A lysine one place from the target's C terminus brings a long, positively charged side chain to a largely hydrophobic site of helices and loops. The target is a DUF4351 domain-containing protein from Fimbriiglobus ruber, possibly just one domain of it, and the binder is an antibody Fv. Every structure and binding outcome here is a prediction, with no experimental measurement behind it.

Target sequence: MEMTESQVVNEWISRGEARGRLVGRRQSLLRLLTKRFSGAVPDEVVRFINEQESPEVLDHWFDAAVEVYTFPQFLAVLKM

Starting design: VH: QVQLQESGAEVMKPGASVKISCKATGYTYTVYDDEWVKQRPGHGLEWIGEIYSNFNLIYYNEKFKGKATFTADTSSNTAYMQLSSLTSEDSAVYYCARSISKNEYWGQGTTLTVSS VL: DIELTQSPATLSVTPGDSVSLSCRASQSVSNYLHWYQQKSHESPRLLIKYVSTRESGIPSRFSGSGSGTDFTLSINSVETEDFGMYFCQQTFALPYTFGGGTKLEIK

The two are predicted to dock like this:
């Protein structure tokens, strides 16, 4: 199935927007963790978050990062 | 079917060290978190700590700092707890527990007896 | 450390009875309260997590309730396989702690 030029351009824009929203979610989550838990997020946790491709899972992790009281409680959510 | 297998019962002399293993079978994922729990008659259950091996994070109960040391070998799905400078107070059953696929699994327990 | 006080220490019941086990925390543990069962010569088994969520495979006769400092495990129509020890655990603050347990035994 051949795509038109307009369809190709629209797909590029859509992929760019989806990528931007993932990057933004990852960055917001990491900033929140750093602010709440007083220190650098361990490199392995940063990598785990940056490998997540689901916006819905990242939103869930963000909500958890707002609501938990300790970093281990947040880690328990990542295992779910 | 997932199972956690701990190493066998140990009889040790005071002052020695022992290393208890906890191996997961029935799945092939890396070890994420292992918890260690001590049980003595009359003292109930005591949380020793936990290790998140994929994150290089370890949390010890302060009562067990210097007594217990956690390690893991993710290639063999095995977690370890070493107990040092053994005394009669260390005589107990030791359990490992692990969260796998949203369920929590427990090893069968390792009985440690420390006697002169 | 957060202390968890379980009561009663022993419950003697006949199969078919309904029972409630209490766990009281020395300070609020929010909803980070879990229930374990341990039968004679067995490892502990997670029954209820986060106050009221049953672990997969746990019969619906087990239910949990409470908040803050006061928590209850309920067993509706006790079966012979239910006899044993029951422990609560908090994961609100390090170190995690367990209650002293309630023994459920046959009358």
């Amino acid at each position: 199935m051949e795509m038109t030029e307009s369809q190709v351009v629209n797909e590029w824009i859509s992929r760019g927007e989806a990528r931007g929203r993932l990057v933004g979610r990852r960055q917001s989550l990491l900033r929140l963790l750093t602010k709440r838990f007083s220190g650098a997020v361990p490199d392995e946790v940063v990598r785990f978050i940056n490998e997540q491709e689901s916006p819905e899972v990242l939103d869930h992790w963000f909500d958890a990062a707002v609501e938990v009281y300790t970093f281990p409680q947040f880690l328990a959510v990542l295992k779910m | 079917q997932v199972q956690l297998q701990e190493s066998g019962a140990e009889v040790m002399k005071p002052g020695a060290s022992v290393k208890i293993s906890c191996k997961a079978t029935g799945y092939t994922y890396t070890v994420y978190d292992d918890e260690w729990v001590k049980q003595r008659p009359g003292h109930g259950l005591e949380w020793i700590g936990e290790i998140y091996s994929n994150f290089n994070l370890i949390y010890y109960n302060e009562k067990f700092k210097g007594k217990a040391t956690f390690t893991a070998d993710t290639s063999s799905n095995t977690a370890y707890m070493q107990l040092s400078s053994l005394t009669s107070e260390d005589s107990a059953v030791y359990y490992c527990a692990r969260s796998i696929s949203k369920n929590e699994y427990w090893g069968q327990g390792t009985t440690l007896t420390v006697s002169s | 450390d957060i202390e968890l006080t379980q009561s009663p220490a022993t419950l003697s019941v006949t199969p078919g009875d309904s029972v409630s086990l209490s766990c009281r925390a020395s300070q609020s543990v929010s909803n980070y309260l879990h229930w374990y069962q341990q039968k004679s010569h067995e490892s502990p088994r997670l029954l209820i997590k986060y106050v009221s969520t049953r672990e997969s495979g746990i019969p619906s006769r087990f239910s949990g309730s409470g908040s803050g400092t006061d928590f209850t495990l309920s067993i509706n129509s006790v079966e012979t396989e239910d006899f044993g020890m029951y422990f609560c655990q908090q994961t609100f603050a390090l170190p995690y702690t367990f209650g002293g347990g309630t023994k459920l035994e046959i009358k």

Numbering is sequential along each chain. Binder residues are labelled VH or VL, and all others belong to the target.

At the start, the target's Lys79 forms a salt bridge with VH Asp33. CDR-H2 covers the hydrophobic surface, with VH Phe55 against Glu44, Val45, Phe48, Leu75 and Leu78, while VL meets Tyr69 and Gln73. Each candidate is built on the baseline, the best design so far, and compared with it.

Candidate 1 mutates VH Ser99 to Ile, and predicted affinity falls sharply. The serine in CDR-H3 only grazes the target's Lys79, and with isoleucine the complex cannot be placed reliably. A bulkier, branched side chain may not fit beside the lysine. The starting design remains the baseline.

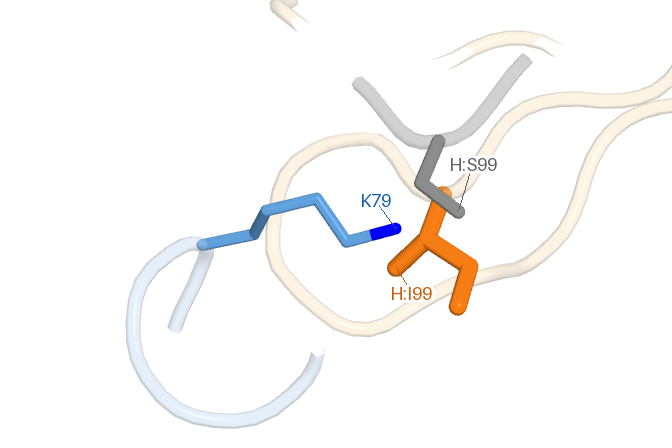
VH Ser99 to Ile beside the target's Lys79, with the old side chain gray, the new one orange and the target blue. Each close-up shows one of several predicted models, with close polar atoms joined by dashes; the text counts only contacts that most of the models share.

Candidate 2 mutates VH Asp33 to Asn. The direction of predicted binding is upward. The aspartate's packing and salt bridge with Lys79 give way to a hydrogen bond from the asparagine. A neutral amide costs less to strip of water than a carboxylate, which may outweigh the lost charge pair. VH Asn33 enters the baseline.

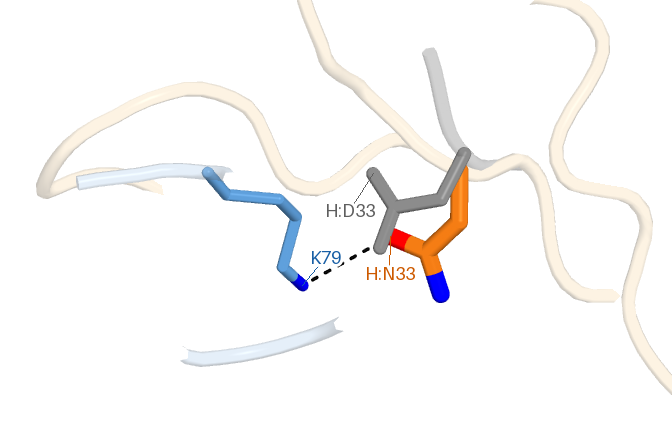
VH Asp33 to Asn, with the target's Lys79.

Candidate 3 combines VH Val31 to Asn, VH Tyr52 to Leu and VL Thr91 to Tyr. We'd expect much weaker binding than the baseline's. Beforehand, the valine packs against Phe48, Leu78 and Lys79, the tyrosine lies on Leu75 and Lys79, and the threonine has a backbone hydrogen bond with Gln73. No trustworthy pose emerges afterward, so blame cannot be divided, and none of these is kept.

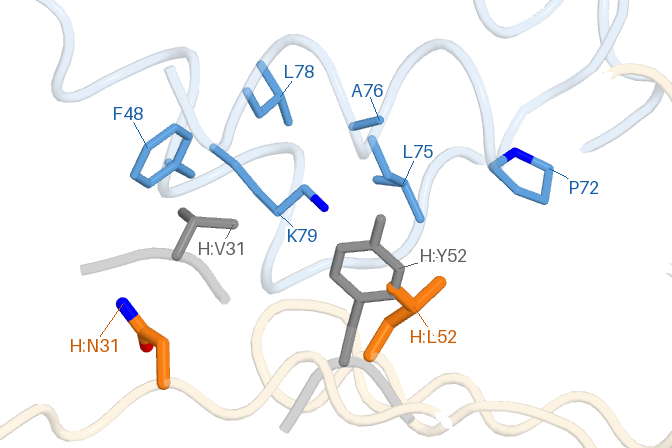
VH Tyr52 to Leu and VH Val31 to Asn, laid onto the earlier pose near the target's Phe48, Leu75, Leu78 and Lys79.

Candidate 4 pairs VH Ser99 to Lys with VL Tyr32 to Gln. Following these mutations, the Fv is predicted to bind far more weakly. The serine rests against Lys79 in the baseline, whereas the new lysine finds no lasting contact, perhaps because like charges repel. The glutamine still meets Tyr69 and hydrogen bonds to Gln73. New contacts form elsewhere, but VH Val31 leaves Phe48 and Leu78, and VL Phe92 loses its backbone bond with Gln73. The baseline stands.

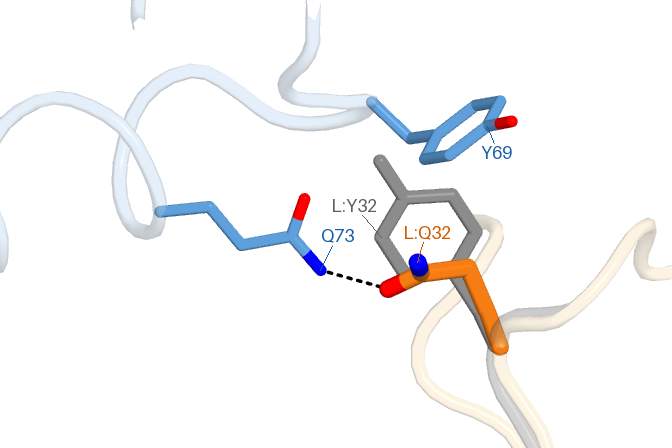
VL Tyr32 to Gln by the target's Tyr69 and Gln73, with the old binder laid onto the new pose.

Candidate 5 carries VH Asn54 to Leu and VH Ile100 to Ala, and its modelled grip tightens. The asparagine only skims Glu44, while the leucine settles on Phe48, a natural partner for an aliphatic side chain. The alanine brushes Lys79 and Met80, where the isoleucine had no stable contact. Lys79 also gains packing from VH Asn33 and a hydrogen bond from VH Ser99. Either mutation could be responsible, and both are carried forward.

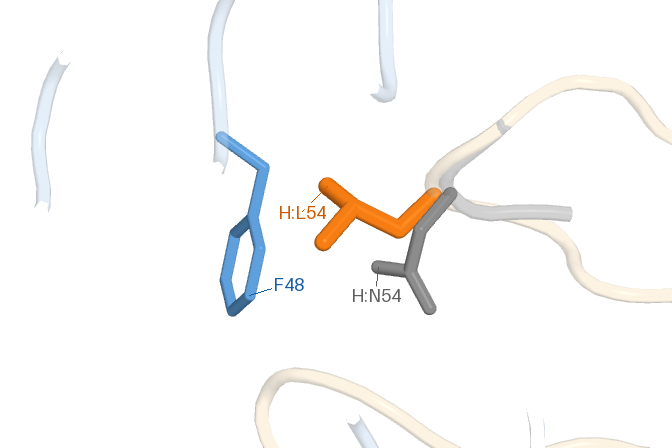
VH Asn54 to Leu, with the target's Phe48.

Candidate 6 mutates VH Ser99 to Glu and returns VH Ala100 to Ile. Predicted affinity drops steeply. The glutamate replaces the serine's hydrogen bond to Lys79 with packing and a salt bridge, and the isoleucine gives up the alanine's light contacts. The effects are not separable, but every larger residue tried at VH 99 accompanies a large loss, whatever its charge, which suggests limited room. Both mutations are dropped.

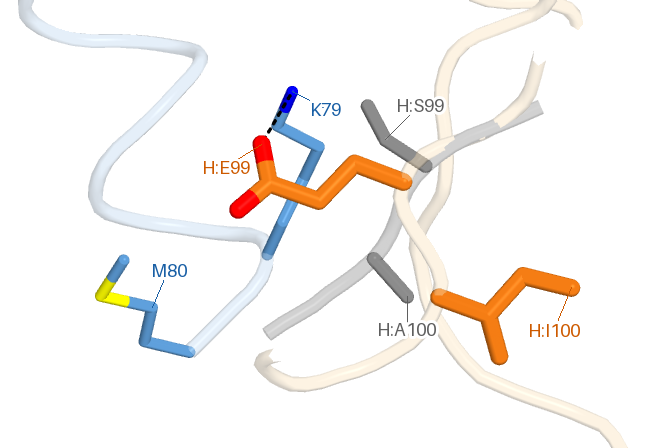
VH Ser99 to Glu and VH Ala100 to Ile, with the target's Lys79 and Met80.

Candidate 7 mutates VH Phe55 to Tyr. Predicted binding moves sharply downward. The phenylalanine sits among Glu44, Val45, Phe48, Leu75 and Leu78, and adding just a hydroxyl leaves the pose unresolved. This mostly nonpolar pocket probably offers the hydroxyl neither space nor a partner. The baseline keeps phenylalanine.

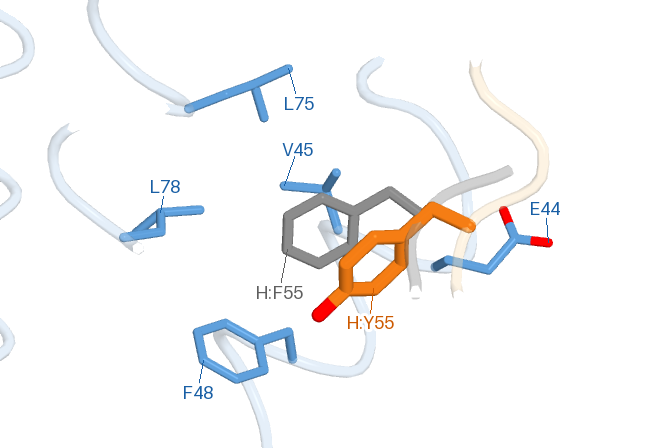
VH Phe55 to Tyr, laid onto the earlier pose among the target's Glu44, Val45, Phe48, Leu75 and Leu78.

Candidate 8 combines VH Tyr52 to Phe, VH Phe55 to Tyr and VH Tyr59 to Leu. We'd expect binding far below the baseline's. The original rings all touch Leu75, with VH Tyr59 also covering Pro72, and the variant has no dependable pose. Tyrosine at VH 55 is damaging alone, so little can be learned about its companions. Nothing is retained.

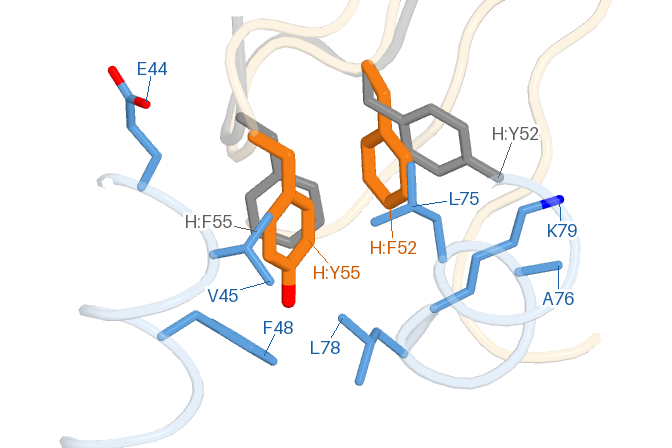
VH Phe55 to Tyr and VH Tyr52 to Phe, laid onto the earlier pose near the target's Val45, Phe48, Leu75 and Lys79.

Candidate 9 pairs VL Ser30 to Val with VL Tyr32 to Glu. Following this change, the Fv binds much more weakly in the prediction. The valine preserves the serine's packing on Tyr69. The glutamate touches Gln73 but not Tyr69, whereas the tyrosine spans both. Losing that ring contact is a plausible cause, though it is not isolated. The baseline is unchanged.

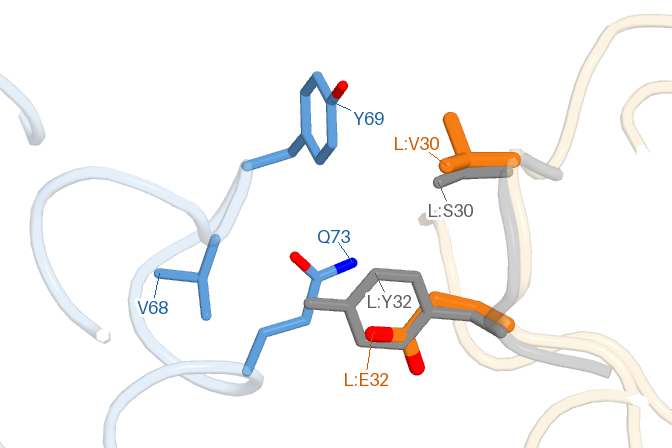
VL Tyr32 to Glu and VL Ser30 to Val, with the target's Val68, Tyr69 and Gln73.

Candidate 10 mutates VH Tyr59 to Glu, and the computed grip loosens greatly. The tyrosine lies over Pro72 and Leu75, and with glutamate no binding arrangement is well defined. Those nonpolar neighbours likely need a broad ring and offer nothing to a charge. The tyrosine stays.

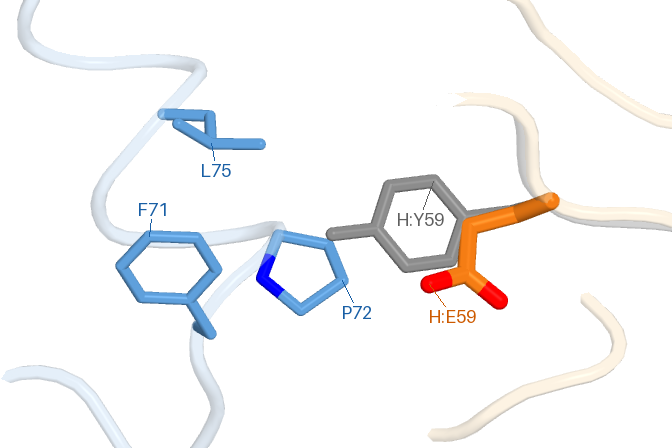
VH Tyr59 to Glu, laid onto the earlier pose by the target's Phe71, Pro72 and Leu75.

Candidate 11 combines VH Tyr29 to Glu, VH Thr30 to Lys and VH Val31 to Leu. Predicted affinity rises. The new charged residues make no persistent target contact, giving up the tyrosine's packing and the threonine's faint touch on Met80. The leucine keeps the valine's packing on Phe48, Leu78 and Lys79, but not its backbone hydrogen bond with Met80, and VH Leu57 leaves Leu75. Leucine may fill the patch better, though the contacts do not explain the gain. All three mutations join the baseline.

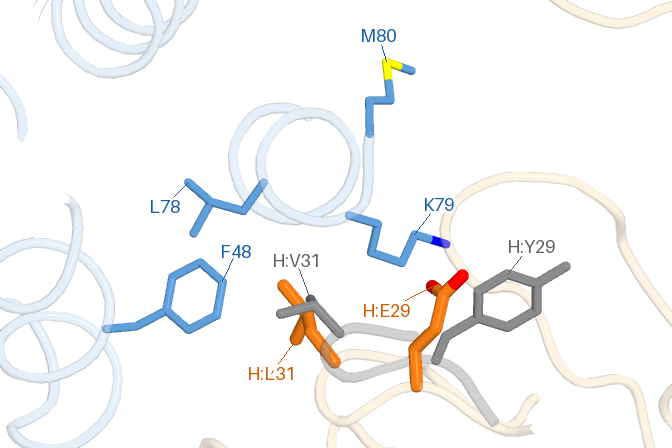
VH Val31 to Leu and VH Tyr29 to Glu, with the target's Phe48, Leu78, Lys79 and Met80.

Candidate 12 mutates VH Phe55 to Ile. The predicted direction for binding is steeply downward. Isoleucine keeps Glu44, Val45 and Leu75 and adds Pro42, but misses Phe48 and Leu78. VH Leu57 picks up Phe71, while VH Leu54 comes off Phe48, and VH Asn33 and VH Tyr52 stop packing on Lys79. Together with the tyrosine result, this suggests that the pocket needs the reach of a ring without a polar tip. Phenylalanine remains.

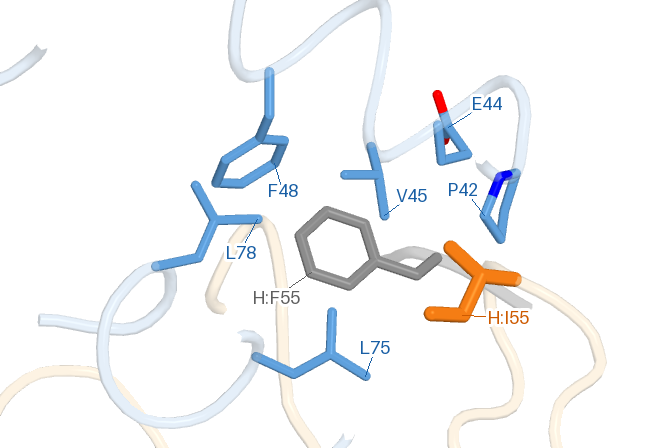
VH Phe55 to Ile, with the target's Pro42, Glu44, Val45, Phe48, Leu75 and Leu78.

Candidate 13 pairs VH Tyr52 to Leu with VH Ser101 to Ala. We'd expect it to bind far less strongly than the baseline. The tyrosine bridges Leu75 and Lys79, the serine just reaches Lys79, and the variant's position on the target is uncertain. The tyrosine's larger role makes its loss the likelier cause, though it is never changed alone. Neither mutation is kept.

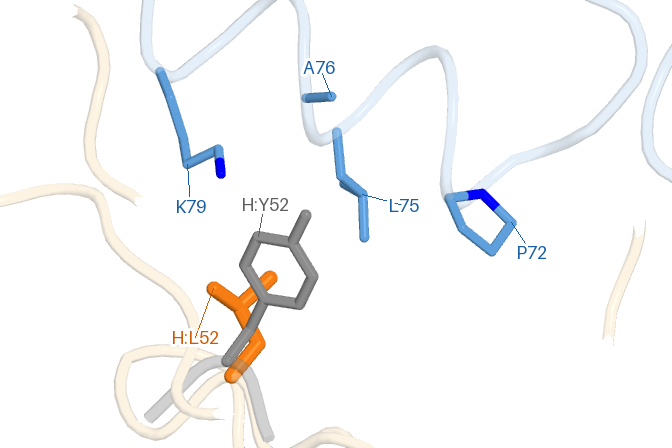
VH Tyr52 to Leu, laid onto the earlier pose by the target's Pro72, Leu75, Ala76 and Lys79.

Candidate 14 mutates VH Glu50 to Val. Following this mutation, the Fv is predicted to bind more weakly. The glutamate has only a glancing contact with Pro72, and the valine holds none. VH Leu57 gains Phe71, but VH Tyr52 loses Lys79 and VH Tyr59 loses Leu75, so the glutamate may help position these rings. It stays in the baseline.

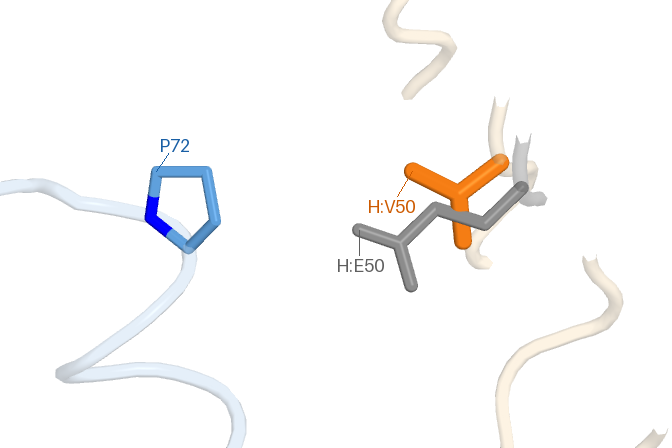
VH Glu50 to Val, with the target's Pro72.

Candidate 15 carries VH Leu31 to Phe and VL Tyr32 to Trp, and the modelled grip slackens considerably. Phenylalanine keeps the leucine's partners. Tryptophan packs on Val68 and Gln73, but lacks the tyrosine's contact with Tyr69 and its hydrogen bond to Gln73 in this baseline. VH Leu57 gains Phe71, while VH Asn33 and VH Tyr52 lose packing on Lys79 and VH Leu54 loses Phe48. Either larger ring could be shifting the fit, and both are discarded.

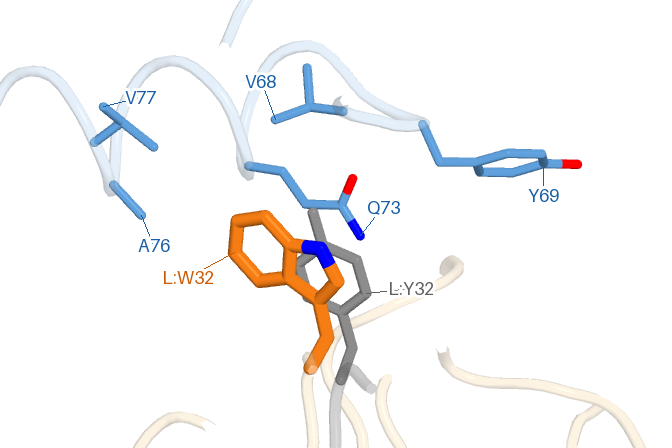
VL Tyr32 to Trp, with the target's Val68, Tyr69, Gln73, Ala76 and Val77.

Candidate 16 combines VH Leu31 to Asp, VH Tyr52 to Thr and VL Thr91 to Phe. Predicted affinity falls a long way, and no convincing pose is found. Small polar groups replace side chains that cover Phe48, Leu75, Leu78 and Lys79, and a bulky ring arrives where the threonine has a backbone bond with Gln73. Any of these could do the damage. The baseline holds.

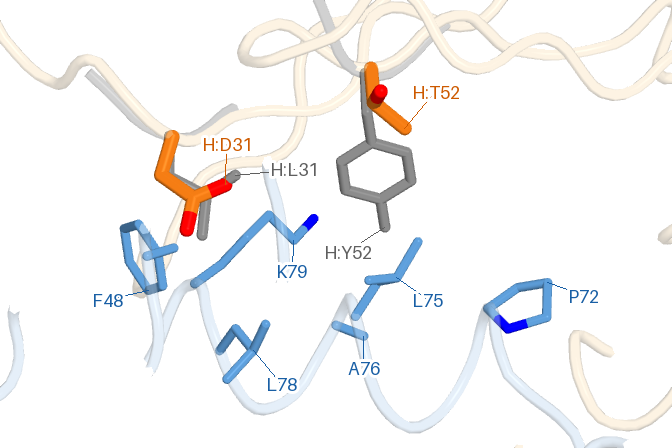
VH Leu31 to Asp and VH Tyr52 to Thr, laid onto the earlier pose near the target's Phe48, Leu75, Leu78 and Lys79.

Candidate 17 combines VH Asn56 to Asp, VL Tyr32 to Asp and VL Tyr96 to Thr. Predicted binding heads strongly downward. VH Asp56 loses the asparagine's hydrogen bond to Glu44, plausibly through charge repulsion. VL Asp32 leaves Tyr69 and scarcely reaches Gln73, and VL Thr96 gives up a light touch on Pro72. VL Leu94 gains Pro72, but VL Ser30 loses Tyr69 and VL Thr91 loses its backbone bond with Gln73. The individual effects are unresolved, and none of the mutations is kept.

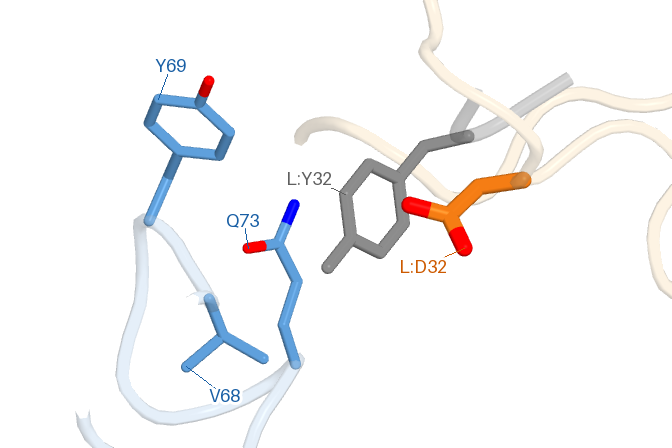
VL Tyr32 to Asp, with the target's Val68, Tyr69 and Gln73.

The best design overall is candidate 11, with a confidently modelled interface and predicted binding far stronger than the starting design's. Its mutations all lie in VH: Tyr29 to Glu, Thr30 to Lys, Val31 to Leu, Asp33 to Asn, Asn54 to Leu and Ile100 to Ala.

Final design: VH: QVQLQESGAEVMKPGASVKISCKATGYTEKLYNDEWVKQRPGHGLEWIGEIYSLFNLIYYNEKFKGKATFTADTSSNTAYMQLSSLTSEDSAVYYCARSASKNEYWGQGTTLTVSS VL: DIELTQSPATLSVTPGDSVSLSCRASQSVSNYLHWYQQKSHESPRLLIKYVSTRESGIPSRFSGSGSGTDFTLSINSVETEDFGMYFCQQTFALPYTFGGGTKLEIK

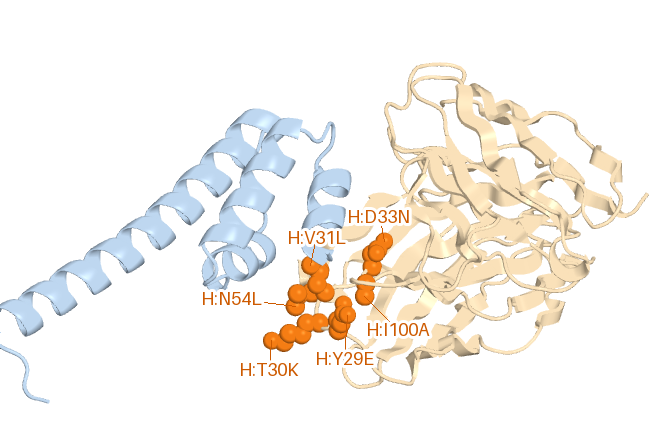
The whole final complex, with the target pale blue, the binder pale orange and the side chains that differ from the start as orange spheres.

The predictions favor close hydrophobic cover of the target's Phe48, Leu75 and Leu78. That means phenylalanine at VH 55, flanked by aliphatic residues at VH 31 and VH 54, with VH Tyr52 spanning Leu75 and Lys79 and VH Tyr59 over Pro72 and Leu75. Around Lys79 they favor small, neutral hydrogen-bonding groups, VH Asn33 and VH Ser99, and neither salt bridge modelled there comes out ahead. VH Asn56 offers Glu44 a neutral partner, and VH Glu50 appears worth keeping despite its slight contact. At Tyr69 and Gln73, the favored arrangement is VL Tyr32 reaching both, backed by backbone hydrogen bonds between Gln73 and VL Thr91 and VL Phe92.

The predictions most clearly disfavor tyrosine or isoleucine at VH 55, glutamate at VH 59 and added bulk at VH 99. Replacing VH Tyr52 or VL Tyr32, or placing a polar residue at VH 31, also looks costly, though that evidence comes only from combined mutations.